# Mutational analysis of an antibody Fv designed against a DUF6431 protein

The starting design is an antibody Fv modelled against a DUF6431 domain-containing protein from Aquibacillus salsiterrae; the target sequence may represent one domain of that protein. All structures, and all judgements of whether a mutation strengthens, weakens or maintains binding, come from computation rather than experiment.

Target sequence: MTIILEYPHSIKHYIKFINHIDIECNCPFCGRPLWNHGKYKRTVHHKTKSYVIPIIRKRCPDCDKTFSLLPSFVRPWARFSNH

Starting design: VH: EVQLLESGGGLVQPGGSLRLSCAASGFTFSNFSMNWVRQAPGKGLEWVSSIYPNGINKYYADSLKGRFTISRDNSKNTLYLQMNSLRAEDTAVYYCARTGPEAFDIWGQGTLVTVSS VL: QSVLTQPPSASGTPGQRVTISCTGTSSNLGKKKKVSWYQQLPGTAPKLLIYGNNKRPSGVPNRFSGSKSGTSASLAISGLRSEDFADYYCGTLSDEVLEMVFGGGTRLEIK

Predicted structure:
């Protein structure tokens, strides 16, 4: 599942600083604070260049759901409803 | 104590617009996803739209895509539903609801929207 | 059309036990989905009655109970009272969006 992380800075700023920032957010399904669940790297194409960016993972201890925090400059989808 | 209060319902002609508001109190509004659910007269409950605590992840029933817009102002503890291009079949009581532990745990009293000429 | 099927009505007499079924598919009830139940008294807003298949919020009497097995869920009401006259809805949240899929509702009559 995906949570959009509003990131008001450049992709280069994100790469440099995001690993040193503790992002706090709440579970969309129950409202409880999410726990850290590691990170992974993703290749993204931004403008005319490719970047390898870290993606923060979170989990809800109560809902047993996991989330990827995608920065707002990486908007991969066009669909908002499943039926 | 914990309360949700809808407002902005009323009578509107087909093709018209309305903006619903839902004022929240008694809890940390910004921690929770919020929802709109409607109920046409004599009918069941129908999910309309949901919004994540971040105010960015937004989802809509397929039949309403493009006509309705959900939003929130976390600094004002308020949820909104902008309804455009209204149709007779949009006539319903509109409820706001909070997402709790995988359920809608807090509901407002509802606001009536009537679309008729 | 609802993807969760409930009987349109149920009835009982004071003091009896009644069950209300909610039947889905493997996709909406078979993926470790949690069922919630809502009570709507005449002329009022819905109220959460059961969450997490079988859990009661504070203030809900223990004569209300929920269960889930396979692609079916049940709400049981024991010791029926006249104030239990209401519409009852089951619901499940989808996996990716916060869509609540509601059942069609069951009107419980107390005779």
């Amino acid at each position: 599942m995906t949570i959009i992380l509003e990131y008001p800075h450049s992709i280069k700023h994100y790469i440099k600083f995001i690993n040193h920032i503790d992002i706090e957010c709440n579970c969309p399904f129950c409202g409880r604070p999410l726990w850290n669940h590691g990170k992974y790297k993703r290749t993204v194409h931004h403008k005319t260049k490719s970047y390898v960016i870290p993606i923060i993972r979170k989990r809800c201890p109560d809902c047993d759901k996991t989330f990827s925090l995608l920065p707002s400059f990486v908007r991969p989808w066009a669909r908002f409803s499943n039926h | 104590e914990v309360q949700l209060l809808e407002s902005g319902g009323g009578l509107v002609q087909p093709g018209g617009s309305l903006r619903l508001s839902c004022a929240a109190s008694g809890f940390t509004f910004s921690n929770f996803s919020m929802n709109w659910v409607r109920q046409a007269p004599g009918k069941g409950l129908e999910w309309v739209s949901s919004i994540y605590p971040n105010g960015i992840n937004k989802y809509y029933a397929d039949s309403l895509k493009g006509r309705f817009t959900i939003s929130r102002d976390n600094s004002k503890n308020t949820l909104y539903l902008q309804m455009n291009s209204l149709r007779a079949e949009d006539t319903a009581v509109y409820y706001c609801a909070r997402t709790g532990p995988e359920a809608f745990d807090i509901w407002g009293q509802g606001t009536l929207v009537t679309v008729s000429s | 059309q609802s993807v969760l099927t409930q009987p349109p009505s149920a009835s009982g007499t004071p003091g009896q036990r009644v069950t209300i079924s909610c039947t889905g598919t493997s996709s909406n009830l078979g993926k470790k989905k949690k069922v919630s139940w809502y009570q709507q008294l005449p002329g009022t807003a819905p109220k959460l009655l059961i969450y997490g298949n079988n859990k009661r919020p504070s203030g809900v009497p223990n004569r209300f109970s929920g269960s889930k097995s396979g692609t079916s869920a049940s709400l049981a009401i024991s010791g029926l009272r006249s104030e239990d006259f209401a519409d009852y809805y089951c619901g499940t949240l989808s996996d990716e969006v916060l869509e609540m899929v509601f059942g069609g509702g069951t009107r419980l009559e107390i005779k």

Residues are numbered sequentially along each chain, without an antibody numbering scheme.

The Fv sits across the target's N-terminal strand and the loop from Pro28 to Gly31. In CDR-H2, heavy-chain Asn54 and Asn57 hydrogen-bond to the backbone of target Ile4, with Asn57 also reaching that of Thr2. Heavy-chain Ile56 rests on target Ile4 and Glu6, and heavy-chain Tyr52 and Pro53 meet target Pro28. In CDR-H1, heavy-chain Asn31 and Phe32 lie against target Asn26 and Gly31, respectively, while heavy-chain Ser33 hydrogen-bonds to the Pro28 backbone. Target Phe29 is surrounded by heavy-chain Thr99 and Glu102 and light-chain Leu93 and Leu98.

Each design is built on, and compared with, the baseline: the best design up to that point.

## 1. Heavy-chain S33F and light-chain E99T

With heavy-chain S33F and light-chain E99T, the design scores far below the baseline. No reliable binding pose emerges. Light-chain Glu99 has no consistent target contact to lose, whereas heavy-chain Ser33 hydrogen-bonds to the backbone of target Pro28. Phenylalanine removes the hydroxyl and adds a large ring, making it the likelier cause, although the mutations are not tested separately.

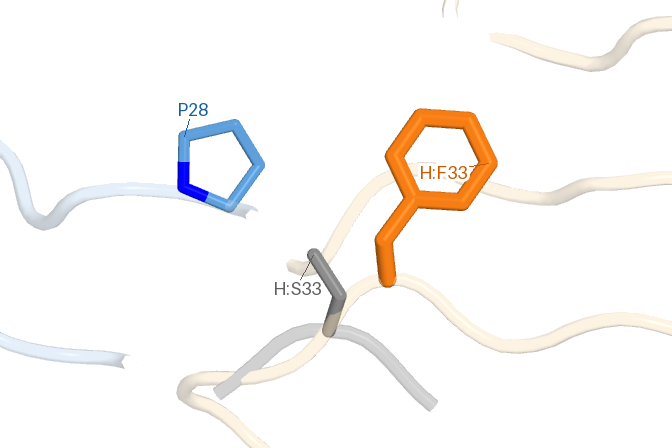
Heavy-chain S33F beside target Pro28, with the old side chain in gray, the new one in orange and target residues in blue. Throughout, dashed lines are the polar contacts of just the one model drawn; the text follows the consensus of the predictions, so the two can differ.

## 2. Heavy-chain N31L and G100W

Heavy-chain N31L and G100W together cause a large decrease in predicted affinity. The complex can no longer be modelled with confidence. In the baseline, heavy-chain Asn31 lies against target Asn26, and Gly100 in CDR-H3 only grazes target Phe29 and Cys30. Leucine could be a poor neighbour for a polar amide, or tryptophan could crowd the target loop.

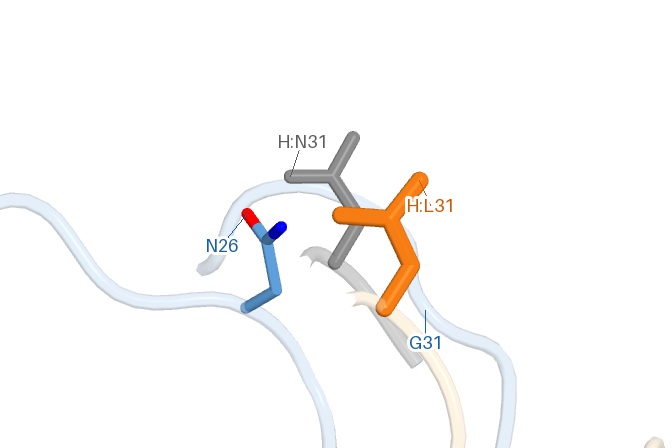
Heavy-chain N31L, shown with target Asn26 and Gly31.

## 3. Heavy-chain K58T and E102L

The design carrying heavy-chain K58T and E102L scores above the baseline and replaces it. Heavy-chain position 58 is marginal to the interface with either residue. At heavy-chain position 102, leucine gives up the glutamate's salt bridge to target Lys65, retains the backbone hydrogen bond to Phe29 and the contact with Cys63, and adds packing against Phe29. Covering this nonpolar patch may be worth more than the ion pair, though a contribution from K58T cannot be excluded.

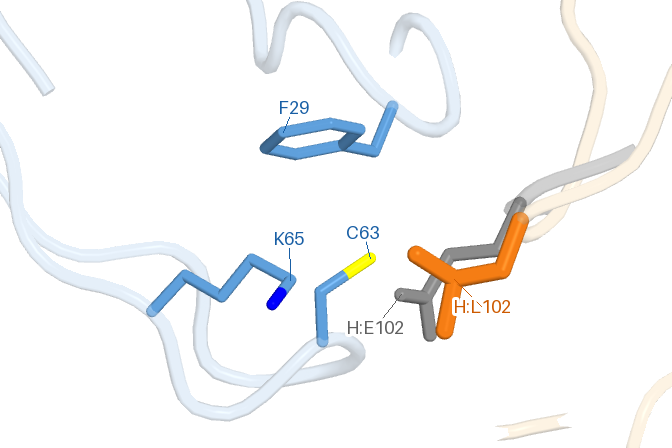
Heavy-chain E102L among target Phe29, Cys63 and Lys65.

## 4. Heavy-chain T99I and P101D, light-chain L98P

Combining heavy-chain T99I and P101D with light-chain L98P increases predicted affinity, and all three are carried forward. Heavy-chain Ile99 meets target Phe29, as threonine does. Where heavy-chain Pro101 only skims the loop, Asp101 forms a backbone hydrogen bond with target Cys30 and a salt bridge with Arg32, albeit close to the like charge of Asp62. Proline has no backbone NH, so replacing it may free the main chain to pair with the target.

Light-chain Pro98 keeps the leucine's contact with target Phe29 but not those with Met1 and Pro28. Heavy-chain Leu102 now also reaches target Cys30, and light-chain Asp95 gains a backbone hydrogen bond to target Lys65. The gain belongs to the combination.

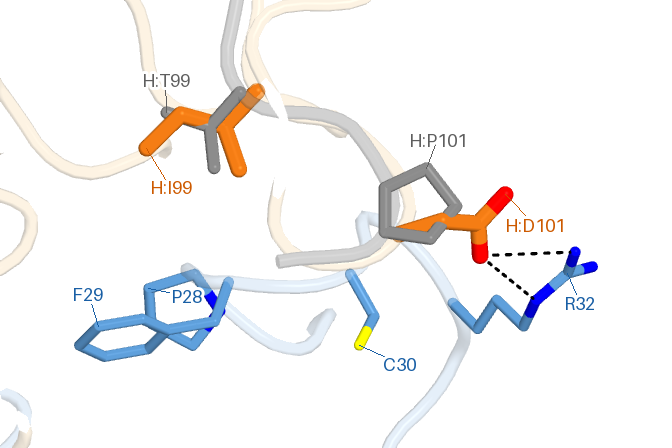
Heavy-chain P101D and T99I with target Pro28, Phe29, Cys30 and Arg32.

## 5. Heavy-chain I99T

The heavy-chain reversion I99T leaves predicted affinity essentially unchanged, and the baseline keeps isoleucine. Both β-branched residues sit against target Phe29. The bond from light-chain Asp95 to target Lys65 disappears, as does the close approach of heavy-chain Asp101 to target Asp62. The tie suggests that the gain in design 4 owes little to T99I.

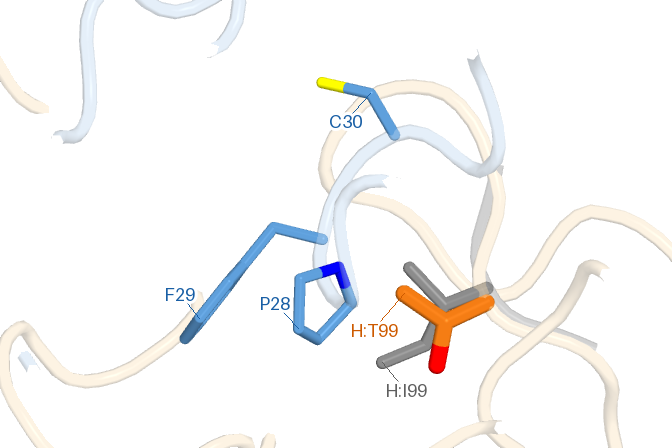
Heavy-chain I99T next to target Pro28, Phe29 and Cys30.

## 6. Heavy-chain Y59Q

Heavy-chain Y59Q scores about level with the baseline and is not retained. The tyrosine, in CDR-H2, only brushes target Thr2, and glutamine makes no lasting contact. So peripheral a ring appears to contribute little.

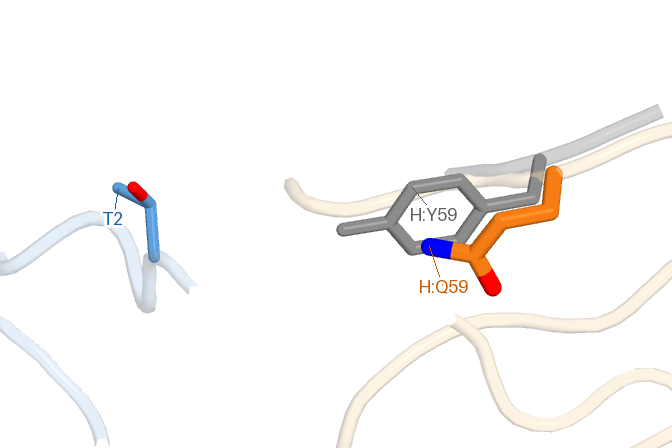
Heavy-chain Y59Q near target Thr2.

## 7. Heavy-chain N31K, light-chain D95F and E96F

Predicted affinity decreases sharply with heavy-chain N31K plus light-chain D95F and E96F. Heavy-chain Lys31 has weaker contact with target Asn26 than asparagine does. In CDR-L3, Phe95 preserves the backbone bond to target Lys65, and Phe96 stays at the fringe of target Met1 and Phe29. These small differences do not explain so large a drop. One possibility is that losing two acidic residues near target Lys65, while adding a lysine, worsens charge complementarity.

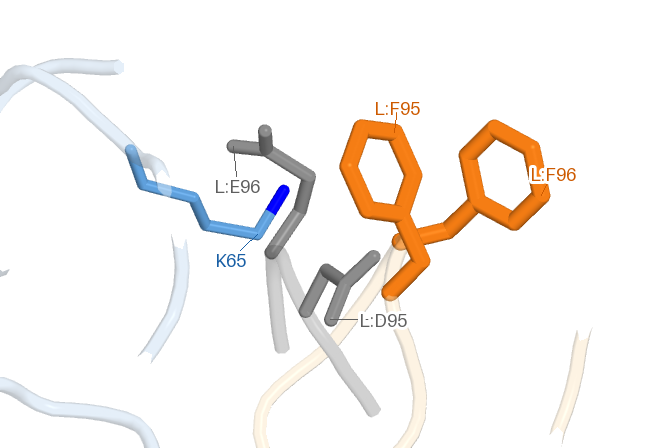
Light-chain D95F and E96F with target Lys65, the old binder being laid onto the new pose.

## 8. Heavy-chain Y52H and L102F, light-chain P98T

Heavy-chain Y52H and L102F, together with light-chain P98T, score far below the baseline. The predicted pose becomes uncertain. All three sites carry nonpolar contacts in the baseline: heavy-chain Tyr52 with target Ile3 and Pro28, heavy-chain Leu102 with target Phe29, Cys30 and Cys63, and light-chain Pro98 with target Phe29. Histidine and threonine are more polar than the residues they replace, and phenylalanine is bulkier, so any of them might disturb the fit.

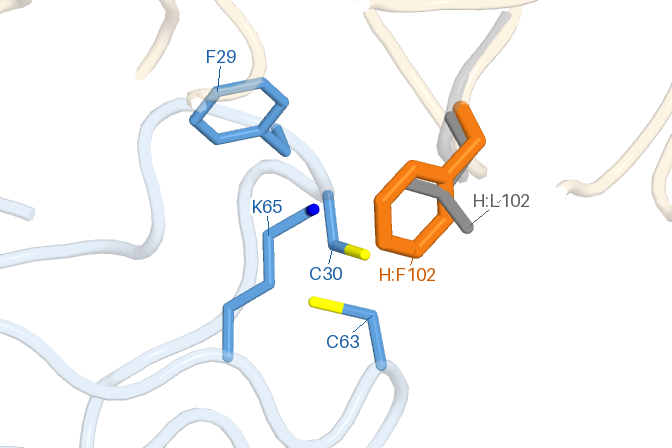
Heavy-chain L102F with target Phe29, Cys30, Cys63 and Lys65, the variant being laid onto the earlier design's pose.

## 9. Light-chain L93K

On its own, light-chain L93K decreases predicted affinity by a wide margin. Lysine still lies against target Phe29, and heavy-chain Asn31 even gains a backbone hydrogen bond to target Asn26. The penalty therefore probably reflects the kind of side chain: a charged amine is costly to bury in the nonpolar enclosure around Phe29, which leucine suits.

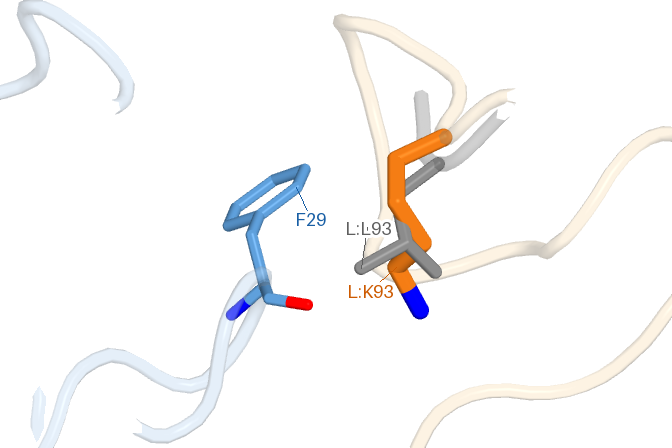
Light-chain L93K beside target Phe29, with the old binder laid onto the new pose.

## 10. Heavy-chain G100Y and L102G

Pairing heavy-chain G100Y with L102G puts the design far below the baseline in score. Heavy-chain Tyr100 gains contact with target Gly31. Heavy-chain Gly102 keeps the backbone bond to target Phe29 but loses all of the leucine's packing on Phe29, Cys30 and Cys63. That loss is a plausible cause, although the tyrosine may also be harmful.

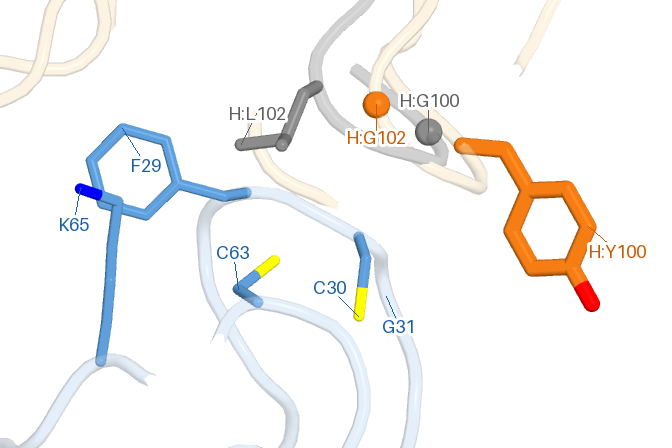
Heavy-chain L102G and G100Y with target Phe29, Cys30, Gly31, Cys63 and Lys65.

## 11. Heavy-chain F32P

Heavy-chain F32P decreases predicted affinity. The phenylalanine ring covers target Gly31, whose lack of a side chain permits close approach, whereas proline makes no stable contact. A new hydrogen bond from heavy-chain Asn31 to target Asn26 does not compensate. Proline may also distort CDR-H1.

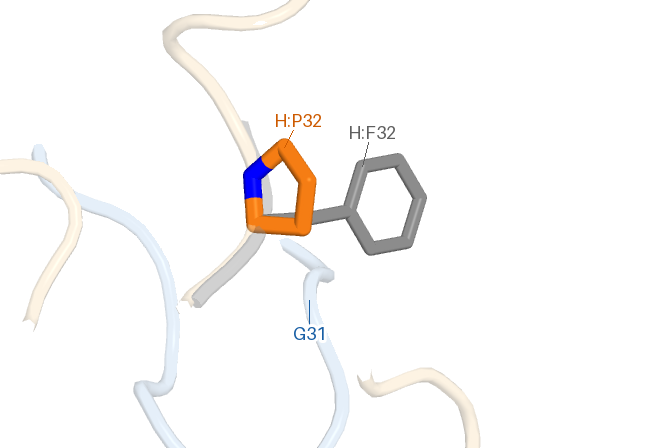
Heavy-chain F32P opposite target Gly31.

## 12. Heavy-chain G100K

Heavy-chain G100K scores above the baseline and is carried forward. Like glycine, lysine only grazes target Phe29 and Cys30, so direct contacts do not explain the gain. It may restrain the CDR-H3 backbone or partly balance the negative charges of heavy-chain Asp101 and target Asp62. The aromatic residues tried here fare differently, but each comes with a second mutation.

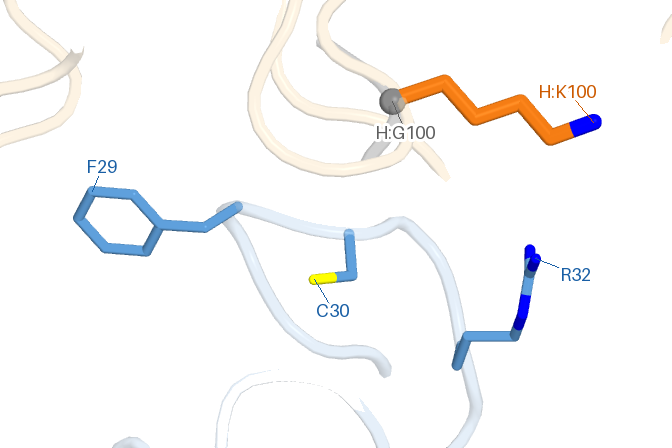
Heavy-chain G100K near target Phe29, Cys30 and Arg32.

## 13. Heavy-chain N54D and D101E

Heavy-chain N54D and D101E bring a large decrease in predicted affinity. The heavy-chain Asn54 side chain can donate a hydrogen bond to the backbone of target Ile4; aspartate cannot, and that bond is lost. Heavy-chain Glu101 pairs with the backbone of target Phe29 instead of Cys30. Heavy-chain Asn57 gains contact with target Ile3 but loses its bond to Thr2, while heavy-chain Asn31 and Leu102 lose contact with target Asn26 and Cys30, respectively. These chemically modest changes appear to unsettle both the strand and loop contacts.

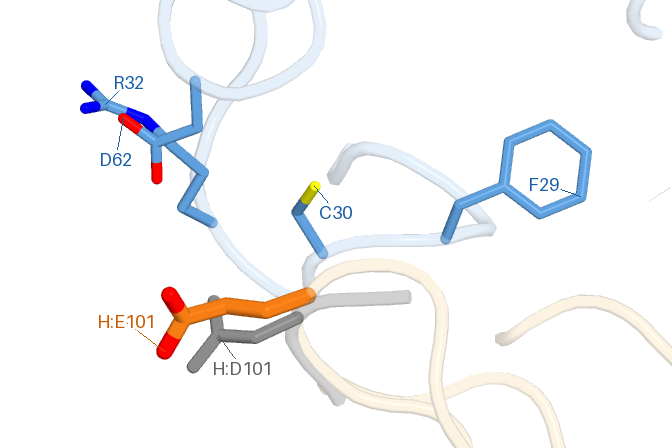
Heavy-chain D101E with target Phe29, Cys30, Arg32 and Asp62.

## 14. Heavy-chain S33D and P53G

With heavy-chain S33D and P53G, the design scores far below the baseline. No dependable pose is found. Heavy-chain Ser33 both touches target Pro28 and bonds to its backbone, while heavy-chain Pro53 now contacts it only lightly. Aspartate replaces a hydrogen-bond donor with a negative charge, and glycine may loosen CDR-H2. Together with design 1, this suggests, without proving, a need for serine at heavy-chain position 33.

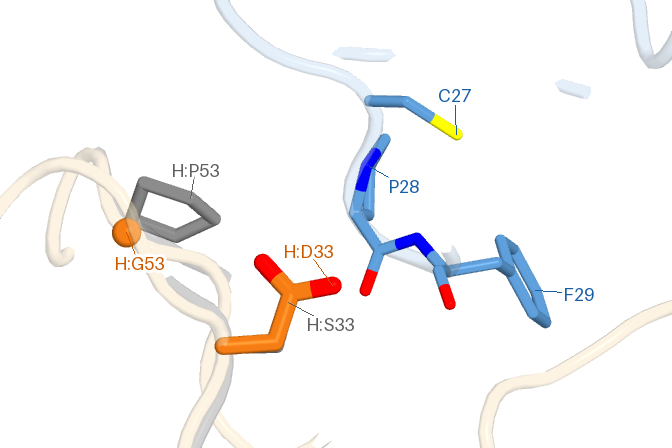
Heavy-chain S33D and P53G with target Cys27, Pro28 and Phe29, the variant being laid onto the earlier design's pose.

## 15. Light-chain E96W and P98W

Predicted affinity decreases with light-chain E96W and P98W. Light-chain Trp96 has no consistent target contact, while Trp98 reaches target Pro28 as well as Phe29. Heavy-chain Tyr52 gains a bond to the backbone of target Asn26, but heavy-chain Asn31 loses contact with that residue, and the heavy-chain Asp101 backbone bond moves from target Cys30 to Phe29. The added bulk may shift the Fv enough to outweigh the new contacts.

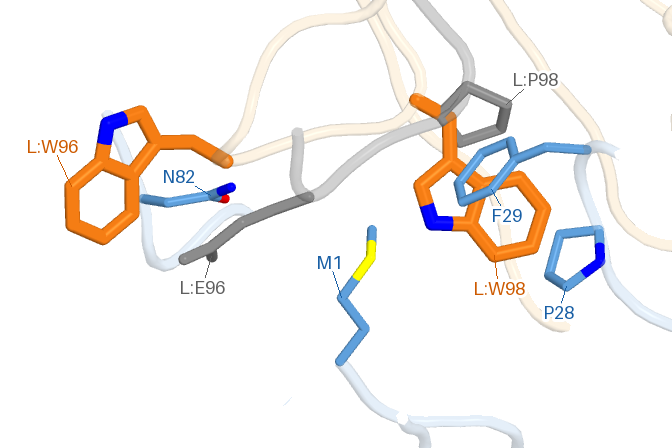
Light-chain P98W and E96W with target Met1, Pro28, Phe29 and Asn82.

## 16. Heavy-chain P53T

Heavy-chain P53T scores below the baseline. The proline's light contact with target Pro28 disappears. As in designs 13 and 15, heavy-chain Asn31 loses contact with target Asn26, and the backbone bond at heavy-chain position 101 switches from target Cys30 to Phe29. Such distant effects suggest that the proline helps shape CDR-H2 and thereby seat the Fv.

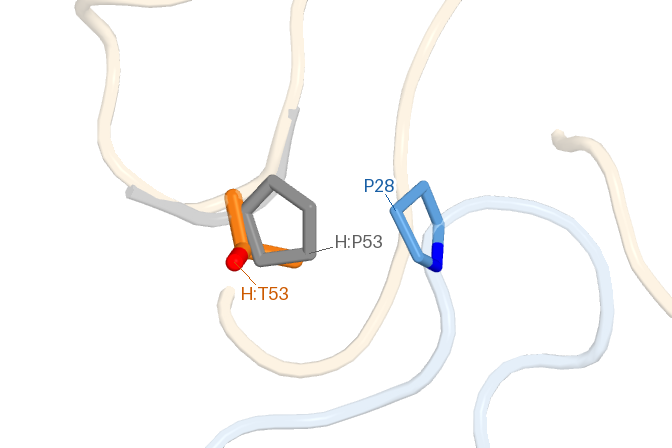
Heavy-chain P53T beside target Pro28.

## The final design

Design 12 is the best overall. It carries heavy-chain K58T, T99I, G100K, P101D and E102L and light-chain L98P, scores far above the starting design, and has a confidently predicted interface. The salt bridge to target Arg32 seen in design 4 is not among its contacts.

Final design: VH: EVQLLESGGGLVQPGGSLRLSCAASGFTFSNFSMNWVRQAPGKGLEWVSSIYPNGINTYYADSLKGRFTISRDNSKNTLYLQMNSLRAEDTAVYYCARIKDLAFDIWGQGTLVTVSS VL: QSVLTQPPSASGTPGQRVTISCTGTSSNLGKKKKVSWYQQLPGTAPKLLIYGNNKRPSGVPNRFSGSKSGTSASLAISGLRSEDFADYYCGTLSDEVPEMVFGGGTRLEIK

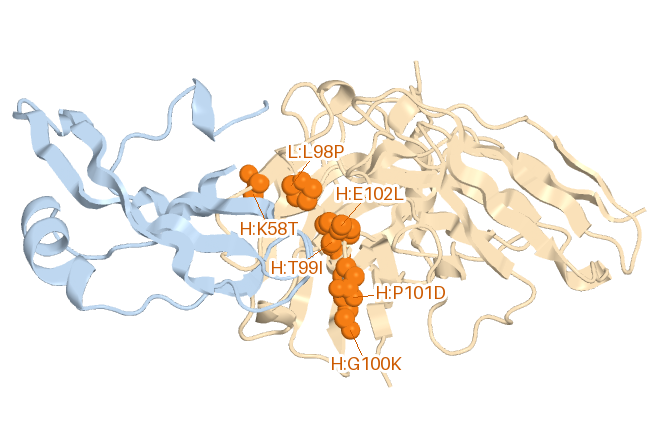
The whole final complex, with the target in pale blue, the binder in pale orange and side chains that differ from the start as orange spheres.

## What this target wants from a binder

The predictions favor a nonpolar enclosure of moderate-sized side chains around target Phe29: leucine at light-chain 93 and heavy-chain 102, proline at light-chain 98, and either isoleucine or threonine at heavy-chain 99. In CDR-H3, they favor lysine at heavy-chain 100 and an arrangement in which heavy-chain Asp101 and Leu102 pair with the backbones of target Cys30 and Phe29.

Elsewhere, the favored designs keep small hydrogen-bond donors facing the target backbone, with heavy-chain Ser33 at Pro28 and heavy-chain Asn54 and Asn57 along the N-terminal strand. Heavy-chain Tyr52 and Phe32 provide aromatic cover for target Pro28 and Gly31, and heavy-chain Pro53 appears to support the pose. Heavy-chain position 59 tolerates glutamine.

The clearest changes to avoid, each isolated in the predictions, are lysine at light-chain 93, proline at heavy-chain 32 and threonine at heavy-chain 53. Designs that replace the small donors, strip the side chain from heavy-chain 102 or add aromatic bulk to CDR-H3 or CDR-L3 are also disfavored, although that evidence comes from combined mutations.